A minibinder against a NIPSNAP family protein from Leisingera

The target is a NIPSNAP family protein from Leisingera, or possibly one domain of it: MLYDLRTYRCRPGTMRRQLDFYAEQGFDAQRRHLGEPLFYGSVETGDVNSYVHLWQYRDAADRQTRRAALYKDPDWLEYRTRGAAFGYQTEQHNTLLRPAAFWTPPHQD

The starting design is an 86-residue minibinder: MKKNDYKVEDPGVDSLDVVVDGNILFIEIFMVSKKGATAVMLKYNADDDELTVTAYSPKGKADVKLSKAEEKIVEAILEEAKKLLR

Co-folded model of the target and the binder:
Amino acid sequence: MLYDLRTYRCRPGTMRRQLDFYAEQGFDAQRRHLGEPLFYGSVETGDVNSYVHLWQYRDAADRQTRRAALYKDPDWLEYRTRGAAFGYQTEQHNTLLRPAAFWTPPHQD
Amino acid sequence: MKKNDYKVEDPGVDSLDVVVDGNILFIEIFMVSKKGATAVMLKYNADDDELTVTAYSPKGKADVKLSKAEEKIVEAILEEAKKLLR
């Protein structure tokens, strides 16, 4: 299993607008191709103008295949195009993670 | 590699995603220009020096040709990303 932890920083005052925009125009397209995220939320303390989300894949090839299908989706490309024009997000970061051998995700069947 | 280094150009890089798995690089580049947006996905296998490039546009799944400016951006990103390989 491979996990992709993504962190996005927003200009102060824009994070709620970014999350509302995503909920309305990006979330359905993204989950159609990537499945349900394991977590999606904003940072409560520390770097508070940030939000994070966590995705699960079988491996890096699976991630590449599913993300390629996402970029073929016109709804996703329109969301990304509009998002670039709004300019709410100033940084993005992704960290790939492998689960420790002793750990089983709480919601995994 | 810094995401914002490409935003001041036309075309500019809106986002960059680089993943290393062994000797394979997976790279996603979302570029924006006056003509619109282009998503570029790269898979580079250092074992055989094989590169696959696929580009997408908002208008659908048709093969998208990169402009000369876009190709230069993609090449620069790939060369920088190769430094992550061992």
């Amino acid at each position: 299993m491979l996990y992709d932890l993504r962190t996005y920083r927003c200009r102060p005052g824009t994070m709620r607008r970014q999350l509302d925009f995503y909920a309305e125009q990006g979330f359905d397209a993204q989950r159609r191709h990537l499945g349900e995220p394991l977590f999606y939320g904003s940072v409560e303390t520390g770097d508070v103008n940030s939000y994070v989300h966590l995705w699960q894949y079988r491996d890096a090839a699976d991630r590449q295949t599913r993300r390629a299908a996402l970029y073929k989706d016109p709804d996703w490309l329109e969301y990304r195009t509009r998002g670039a024009a709004f300019g709410y997000q100033t940084e993005q970061h992704n960290t790939l993670l492998r689960p420790a051998a002793f750990w089983t995700p709480p919601h995994q069947d | 590699m810094k995401k914002n280094d490409y935003k001041v150009e036309d075309p500019g890089v809106d986002s960059l995603d680089v993943v290393v798995d062994g000797n394979i690089l997976f790279i996603e580049i979302f570029m924006v220009s006056k003509k619109g947006a282009t998503a570029v996905m790269l898979k580079y296998n250092a074992d055989d020096d094989e590169l696959t490039v696929t580009a997408y546009s908002p208008k659908g799944k048709a093969d998208v040709k990169l402009s000369k400016a876009e190709e230069k951006i993609v090449e620069a990103i790939l060369e920088e990303a190769k430094k992550l390989l061992r």

The binder lays four strands against a mostly helical surface of the target. On its first strand, D14 and S15 meet the target's R80, while D17 sits among the target's R6, R63 and R67. Its second strand presents F26, E28 and F30, its third A39 and M41, and its fourth Y56, followed by a loop carrying P58. All structures and binding effects described here are computed predictions, not measurements.

1. The first mutant combines D14→K and D17→R. The binder's D14 forms a salt bridge with the target's R80, and D17 pairs with R6, R63 and R67. After these swaps, the binder is predicted to show a large loss in affinity relative to the starting design. No reliable pose emerges. Placing positive charges opposite arginines probably turns attraction into repulsion, though neither swap is tested alone.

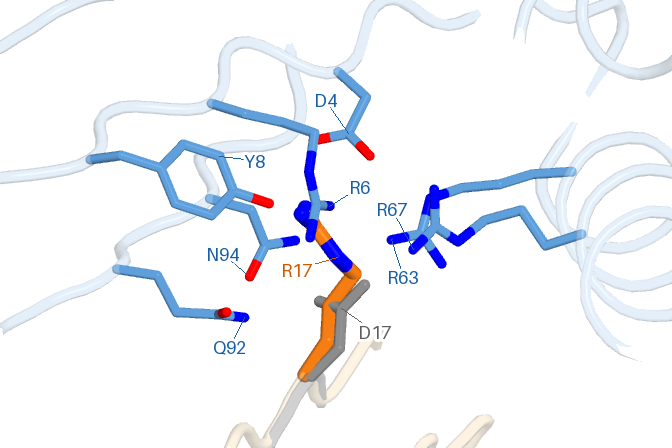
D17→R is laid onto the earlier design's pose near the target's R6, R63 and R67, with the old side chain gray, the new one orange and target residues blue. Dashes in these pictures mark polar contacts in a single prediction; the text goes by what most predictions agree on, which may be fewer bonds.

2. Next come F26→Y, on the second strand, and A37→S, on the third. F26 rests on the target's A60 and Q64, and A37 only grazes its T81. Per the model, the pair probably enhances recognition of the target. Y26 keeps the same partners, while S37 packs against T81 and hydrogen-bonds to it. That bond is a plausible source of the gain, but the tyrosine may contribute too. This mutant becomes the best design so far.

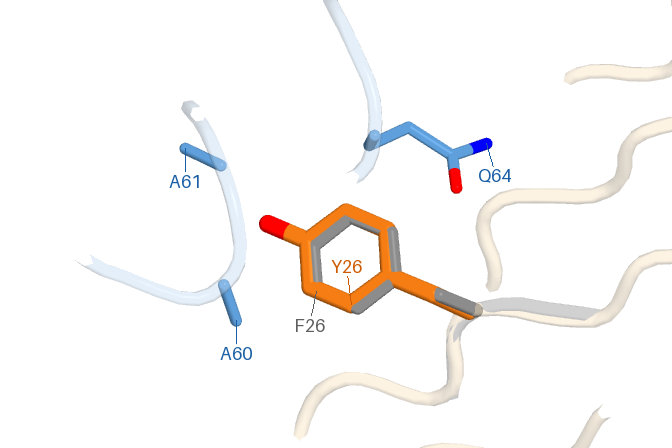
F26→Y is shown beside the target's A60, A61 and Q64.

3. This mutant carries L16→E and Y26→H. The binder's L16 just brushes the target's Q92, and Y26 lies on A60 and Q64. Introduced into the binder, the swaps give a predicted affinity that is severely compromised, and both are dropped. The model cannot place the binder with confidence. Histidine may cover the helix less well, or glutamate may unsettle the first strand.

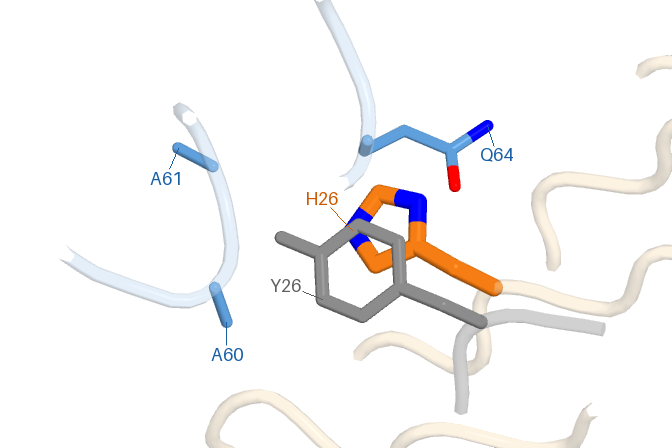
Y26→H is shown with the target's A60, A61 and Q64.

4. P58→N replaces a loop proline that packs against the target's L77. Under this swap, predicted affinity goes up. N58 makes only light contact with the target's L77 and T81, but the backbone of the binder's L42 gains a hydrogen bond to the target's Q64. Removing the rigid proline may let the sheet settle differently against the helix. The swap is carried forward.

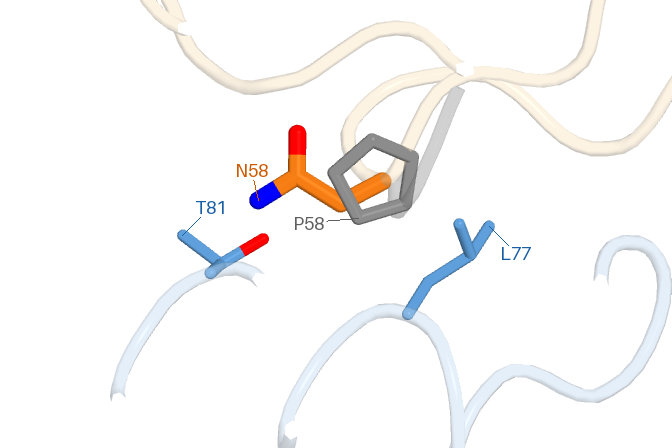
P58→N is shown near the target's L77 and T81.

5. M41→P and Y56→F alter neighboring strands. M41 lies across the target's R67, A68 and Y71, and Y56 touches Y71 and K72. The mutant is expected to lose much affinity compared with the best design so far. P41 has no lasting target contact, F56 retains only K72, and the backbone bond from the binder's L42 disappears. Proline lacks an amide hydrogen and suits strands poorly, making it the likelier culprit. Neither swap is kept.

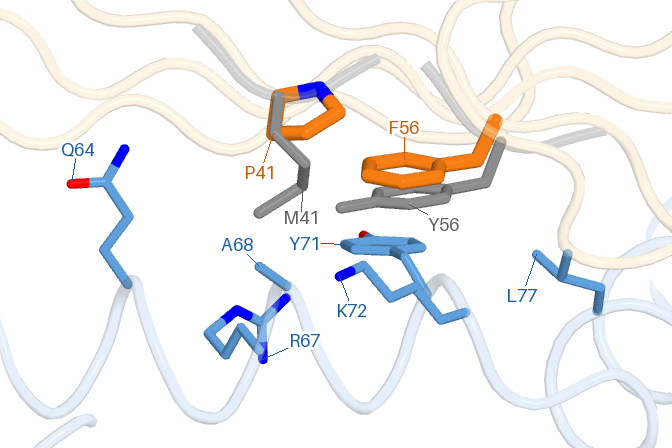
Y56→F and M41→P are shown with the target's R67, A68, Y71 and K72.

6. D17→A removes an acid that pairs with the target's R6, R63 and R67 and hydrogen-bonds to N94, but also lies near the like-charged D4. After this swap, the binder is predicted to show rough parity with the best design so far, which stays in place. A17 hardly reaches R63 and N94. Relief from repulsion may offset the lost salt bridges, and the binder's E28 still offers an acid nearby.

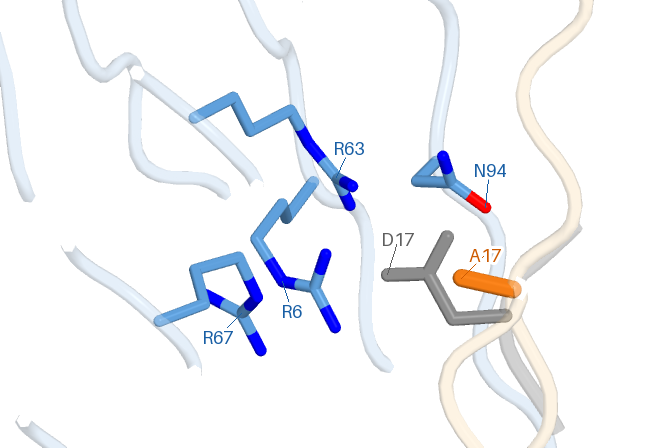
D17→A is shown among the target's R6, R63, R67 and N94.

7. E28→I and M41→I put isoleucines on the second and third strands. E28 forms a salt bridge with the target's R67, and M41 packs on R67, A68 and Y71. Per the model, the pair probably enhances recognition greatly. I28 lies against Q64, R67 and Y71, while I41 touches just A68. The binder's D14 and I27 gain backbone hydrogen bonds to the target's Q92 and Q64, although some salt bridges elsewhere lapse. Isoleucine favors strands, and nonpolar packing here may be worth more than an exposed ion pair. Both swaps are carried forward, sharing the credit.

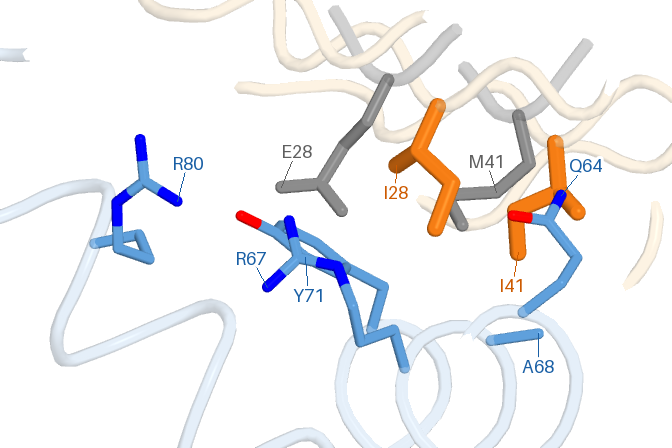
E28→I and M41→I are shown against the target's Q64, R67, A68 and Y71.

8. N58→L changes the loop residue that now rests on the target's L77 and T81. Introduced into the binder, it gives a predicted affinity that is compromised. L58 keeps both partners and also reaches E78, so wider contact does not ensure improvement. A hydrophobic side chain may be ill suited beside that glutamate, or asparagine may better fit the loop's shape. N58 stays.

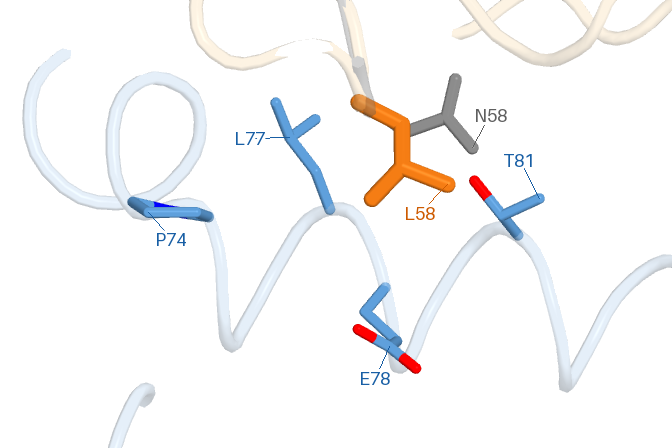
N58→L is shown with the target's P74, L77, E78 and T81.

9. D14→E, L42→I and D63→E are all conservative swaps. D14 pairs with the target's R80 and bonds through its backbone to Q92, L42 bonds through its backbone to Q64, and the binder's D63 has no persistent target contact. Under these swaps, predicted affinity goes up. E14 gives up the salt bridge and packs on A84, both backbone bonds survive, and E63 stays clear of the target. The binder's N58 now hydrogen-bonds to the target's E78, and its A39 and I41 reach L77 and K72. A small adjustment of the whole fit may be responsible. All three swaps are retained.

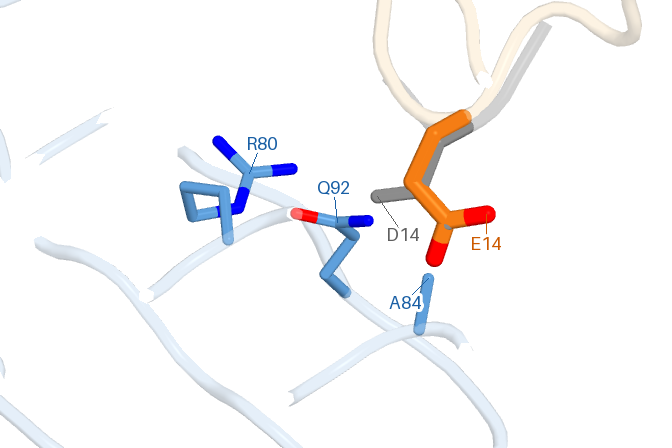
D14→E is shown near the target's R80, A84 and Q92.

10. Y26→F removes a hydroxyl and A39→S adds one. Y26 covers the target's A60, A61 and Q64, and A39 sits against Y71 and L77. The mutant is expected to keep about the affinity of the best design so far. F26 touches Q64 and A68, while S39 keeps its partners and adds a hydrogen bond to the backbone of Y71. The swaps may each be neutral or may cancel, and neither is adopted.

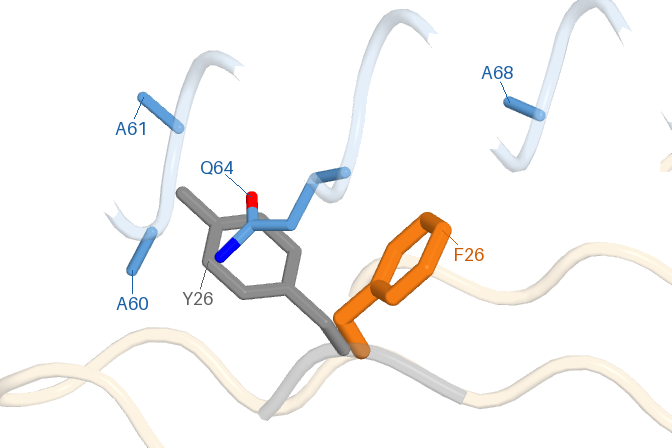
Y26→F is shown with the target's A60, A61, Q64 and A68.

11. I28→E and N58→P restore two starting residues. I28 packs on the target's Q64, R67 and Y71, while N58 touches L77 and bonds to E78. After these swaps, the binder is predicted to show a large loss in affinity. E28 regains its salt bridge with R67 but leaves Q64, P58 lacks the bond to E78, and the binder's F30 loses the target's Y71. The ion pair apparently cannot make up for the lost packing and hydrogen bonding. Both reversions are discarded.

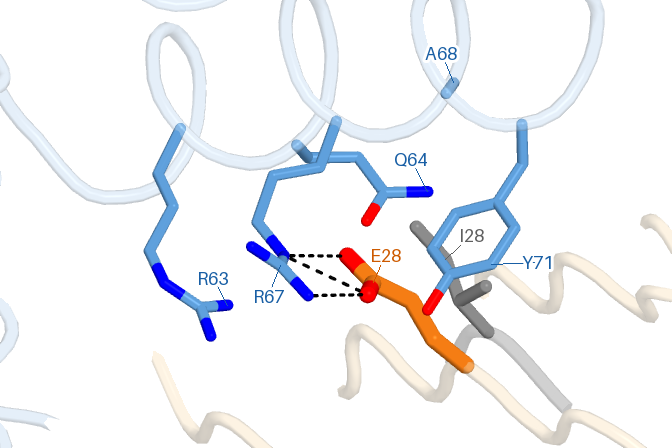
I28→E is shown with the target's R63, Q64, R67, A68 and Y71.

12. Y26→H, I27→L and N58→F arrive together. Y26 rests on the target's A60, A61 and Q64, I27 skims Q64, and N58 meets L77 and E78. Per the model, the trio probably impairs recognition severely, and it is set aside. No dependable pose is found. The result echoes the earlier mutants with histidine at 26 and a hydrophobic residue at 58, but cannot be assigned to one swap.

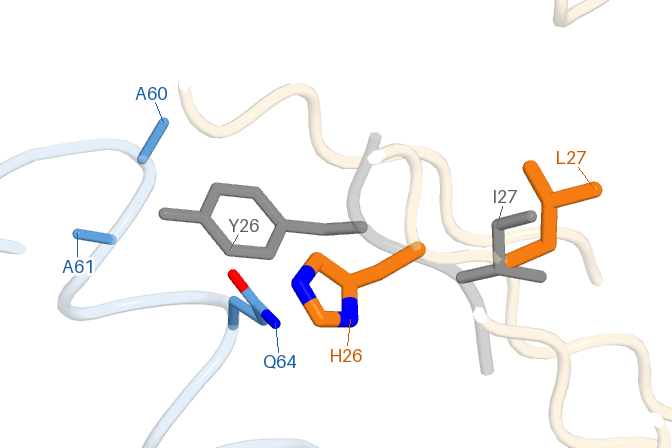
Y26→H and I27→L are shown beside the target's A60, A61 and Q64.

13. D17→Q exchanges the acid bridging the target's R63 and R67 for a longer, neutral amide. Introduced into the binder, it gives a predicted affinity that is badly compromised, with no credible pose. Alanine was tolerated here, but that design still had E28. With I28 in its place, D17 may be needed to balance these arginines, or glutamine may simply be too long. D17 remains.

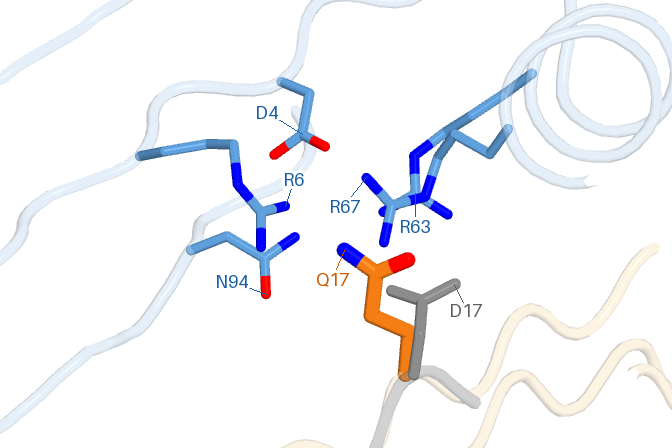
D17→Q is laid onto the earlier design's pose near the target's R6, R63, R67 and N94.

14. This mutant combines I27→M, Y56→Q and K61→V. The binder's I27 lightly touches the target's Q64, Y56 packs on K72, and the loop residue K61 lies against P74. Under these swaps, predicted affinity goes down sharply. The pose shifts, M27 and V61 hold no steady contact, Q56 only grazes L77, and N58 loses its bond to the target's E78. The long side chains at 56 and 61 may help position this edge of the binder. None of the swaps is kept.

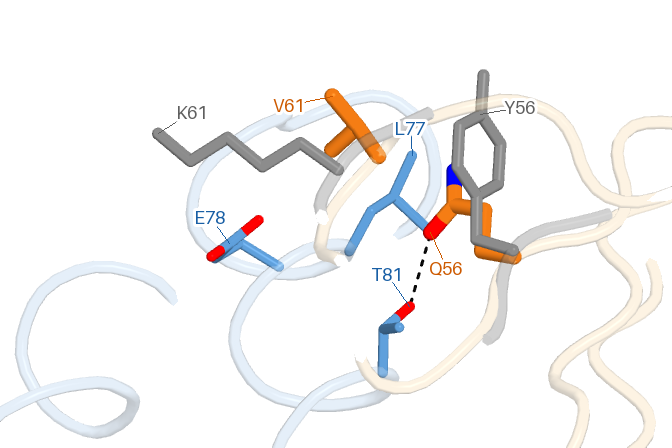
Y56→Q and K61→V are shown with the target's L77, E78 and T81, the old binder laid onto the new pose.

15. F30→A removes the second-strand ring that sits among the target's Y71, L77 and R80. The mutant is expected to lose a great deal of affinity, and the model offers no trustworthy pose. A methyl group probably cannot fill the space between these side chains. Made alone, the swap points to F30 as an anchor, and the phenylalanine stays.

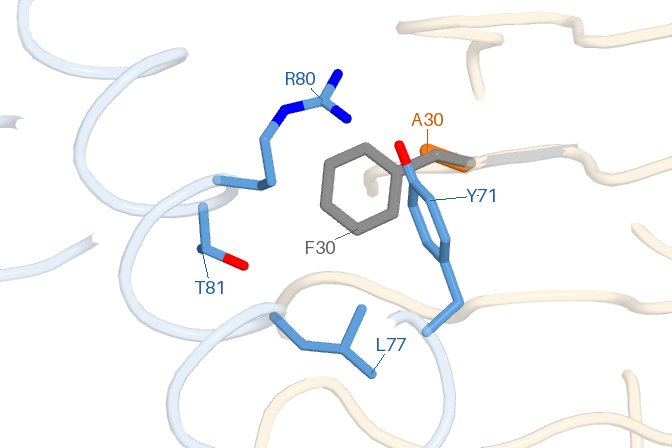
F30→A is laid onto the earlier design's pose beside the target's Y71, L77, R80 and T81.

16. Y26→F is paired with E63→D. Y26 packs on the target's A60, A61 and Q64, while the binder's E63 makes no sustained target contact. After these swaps, the binder is predicted to show a loss in affinity. F26 keeps the same partners and D63 remains off the target, so their own contacts do not explain the result. Elsewhere, the binder's A39, N58 and K61 lose the target's L77, E78 and P74, suggesting an indirect effect. Neither swap is adopted.

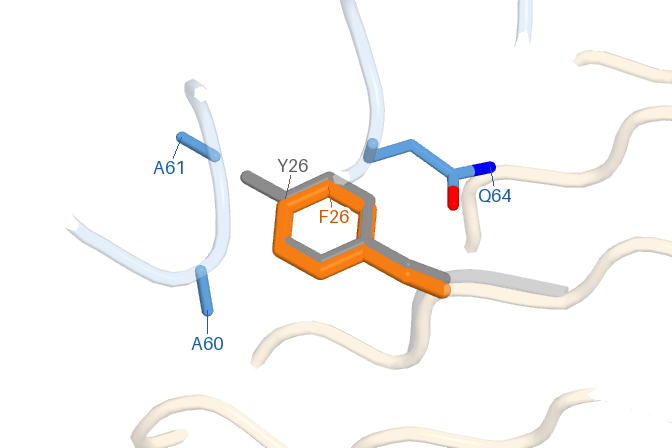
Y26→F is shown against the target's A60, A61 and Q64.

The best design overall is mutant 9, which carries D14→E, F26→Y, E28→I, A37→S, M41→I, L42→I, P58→N and D63→E. Its interface is modelled with confidence, and its predicted binding is far better than that of the starting design.

Its sequence is: MKKNDYKVEDPGVESLDVVVDGNILYIIIFMVSKKGSTAVIIKYNADDDELTVTAYSNKGKAEVKLSKAEEKIVEAILEEAKKLLR

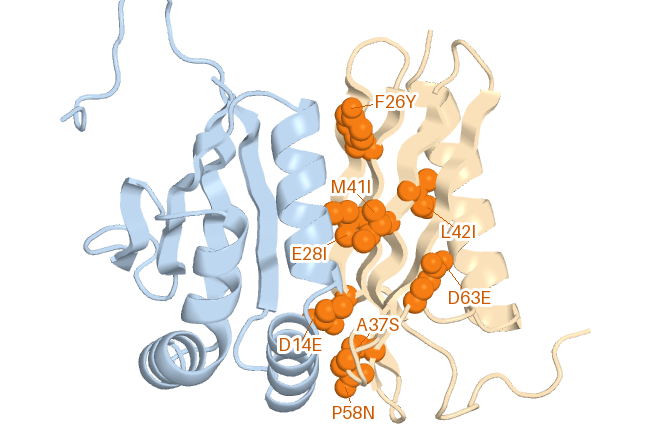
The whole final complex is shown with the target pale blue, the binder pale orange and the side chains that differ from the start as orange spheres.

For this target, the predictions favor a sheet with a nonpolar center. The binder's F30 supplies a large ring among the target's Y71, L77 and R80, and isoleucines at binder positions 28 and 41, introduced together, cover the helix from Q64 to K72. Tyrosine at 26 suits the target's A60, A61 and Q64, though its advantage over phenylalanine is uncertain. Y56 and K61 of the binder line the edge by the target's K72 and P74.

Around that center, the predictions favor short polar side chains: aspartate at binder position 17 for the target's R63 and R67, serine at 37 for T81, and asparagine at 58 beside L77 and E78. Backbone hydrogen bonds from binder positions 14 and 42 reach the target's Q92 and Q64. The predictions argue against alanine at 30, glutamine at 17, and proline or leucine at 58. On evidence from combined swaps only, they also disfavor positive charges at 14 and 17, histidine at 26, glutamate at 28 and proline at 41.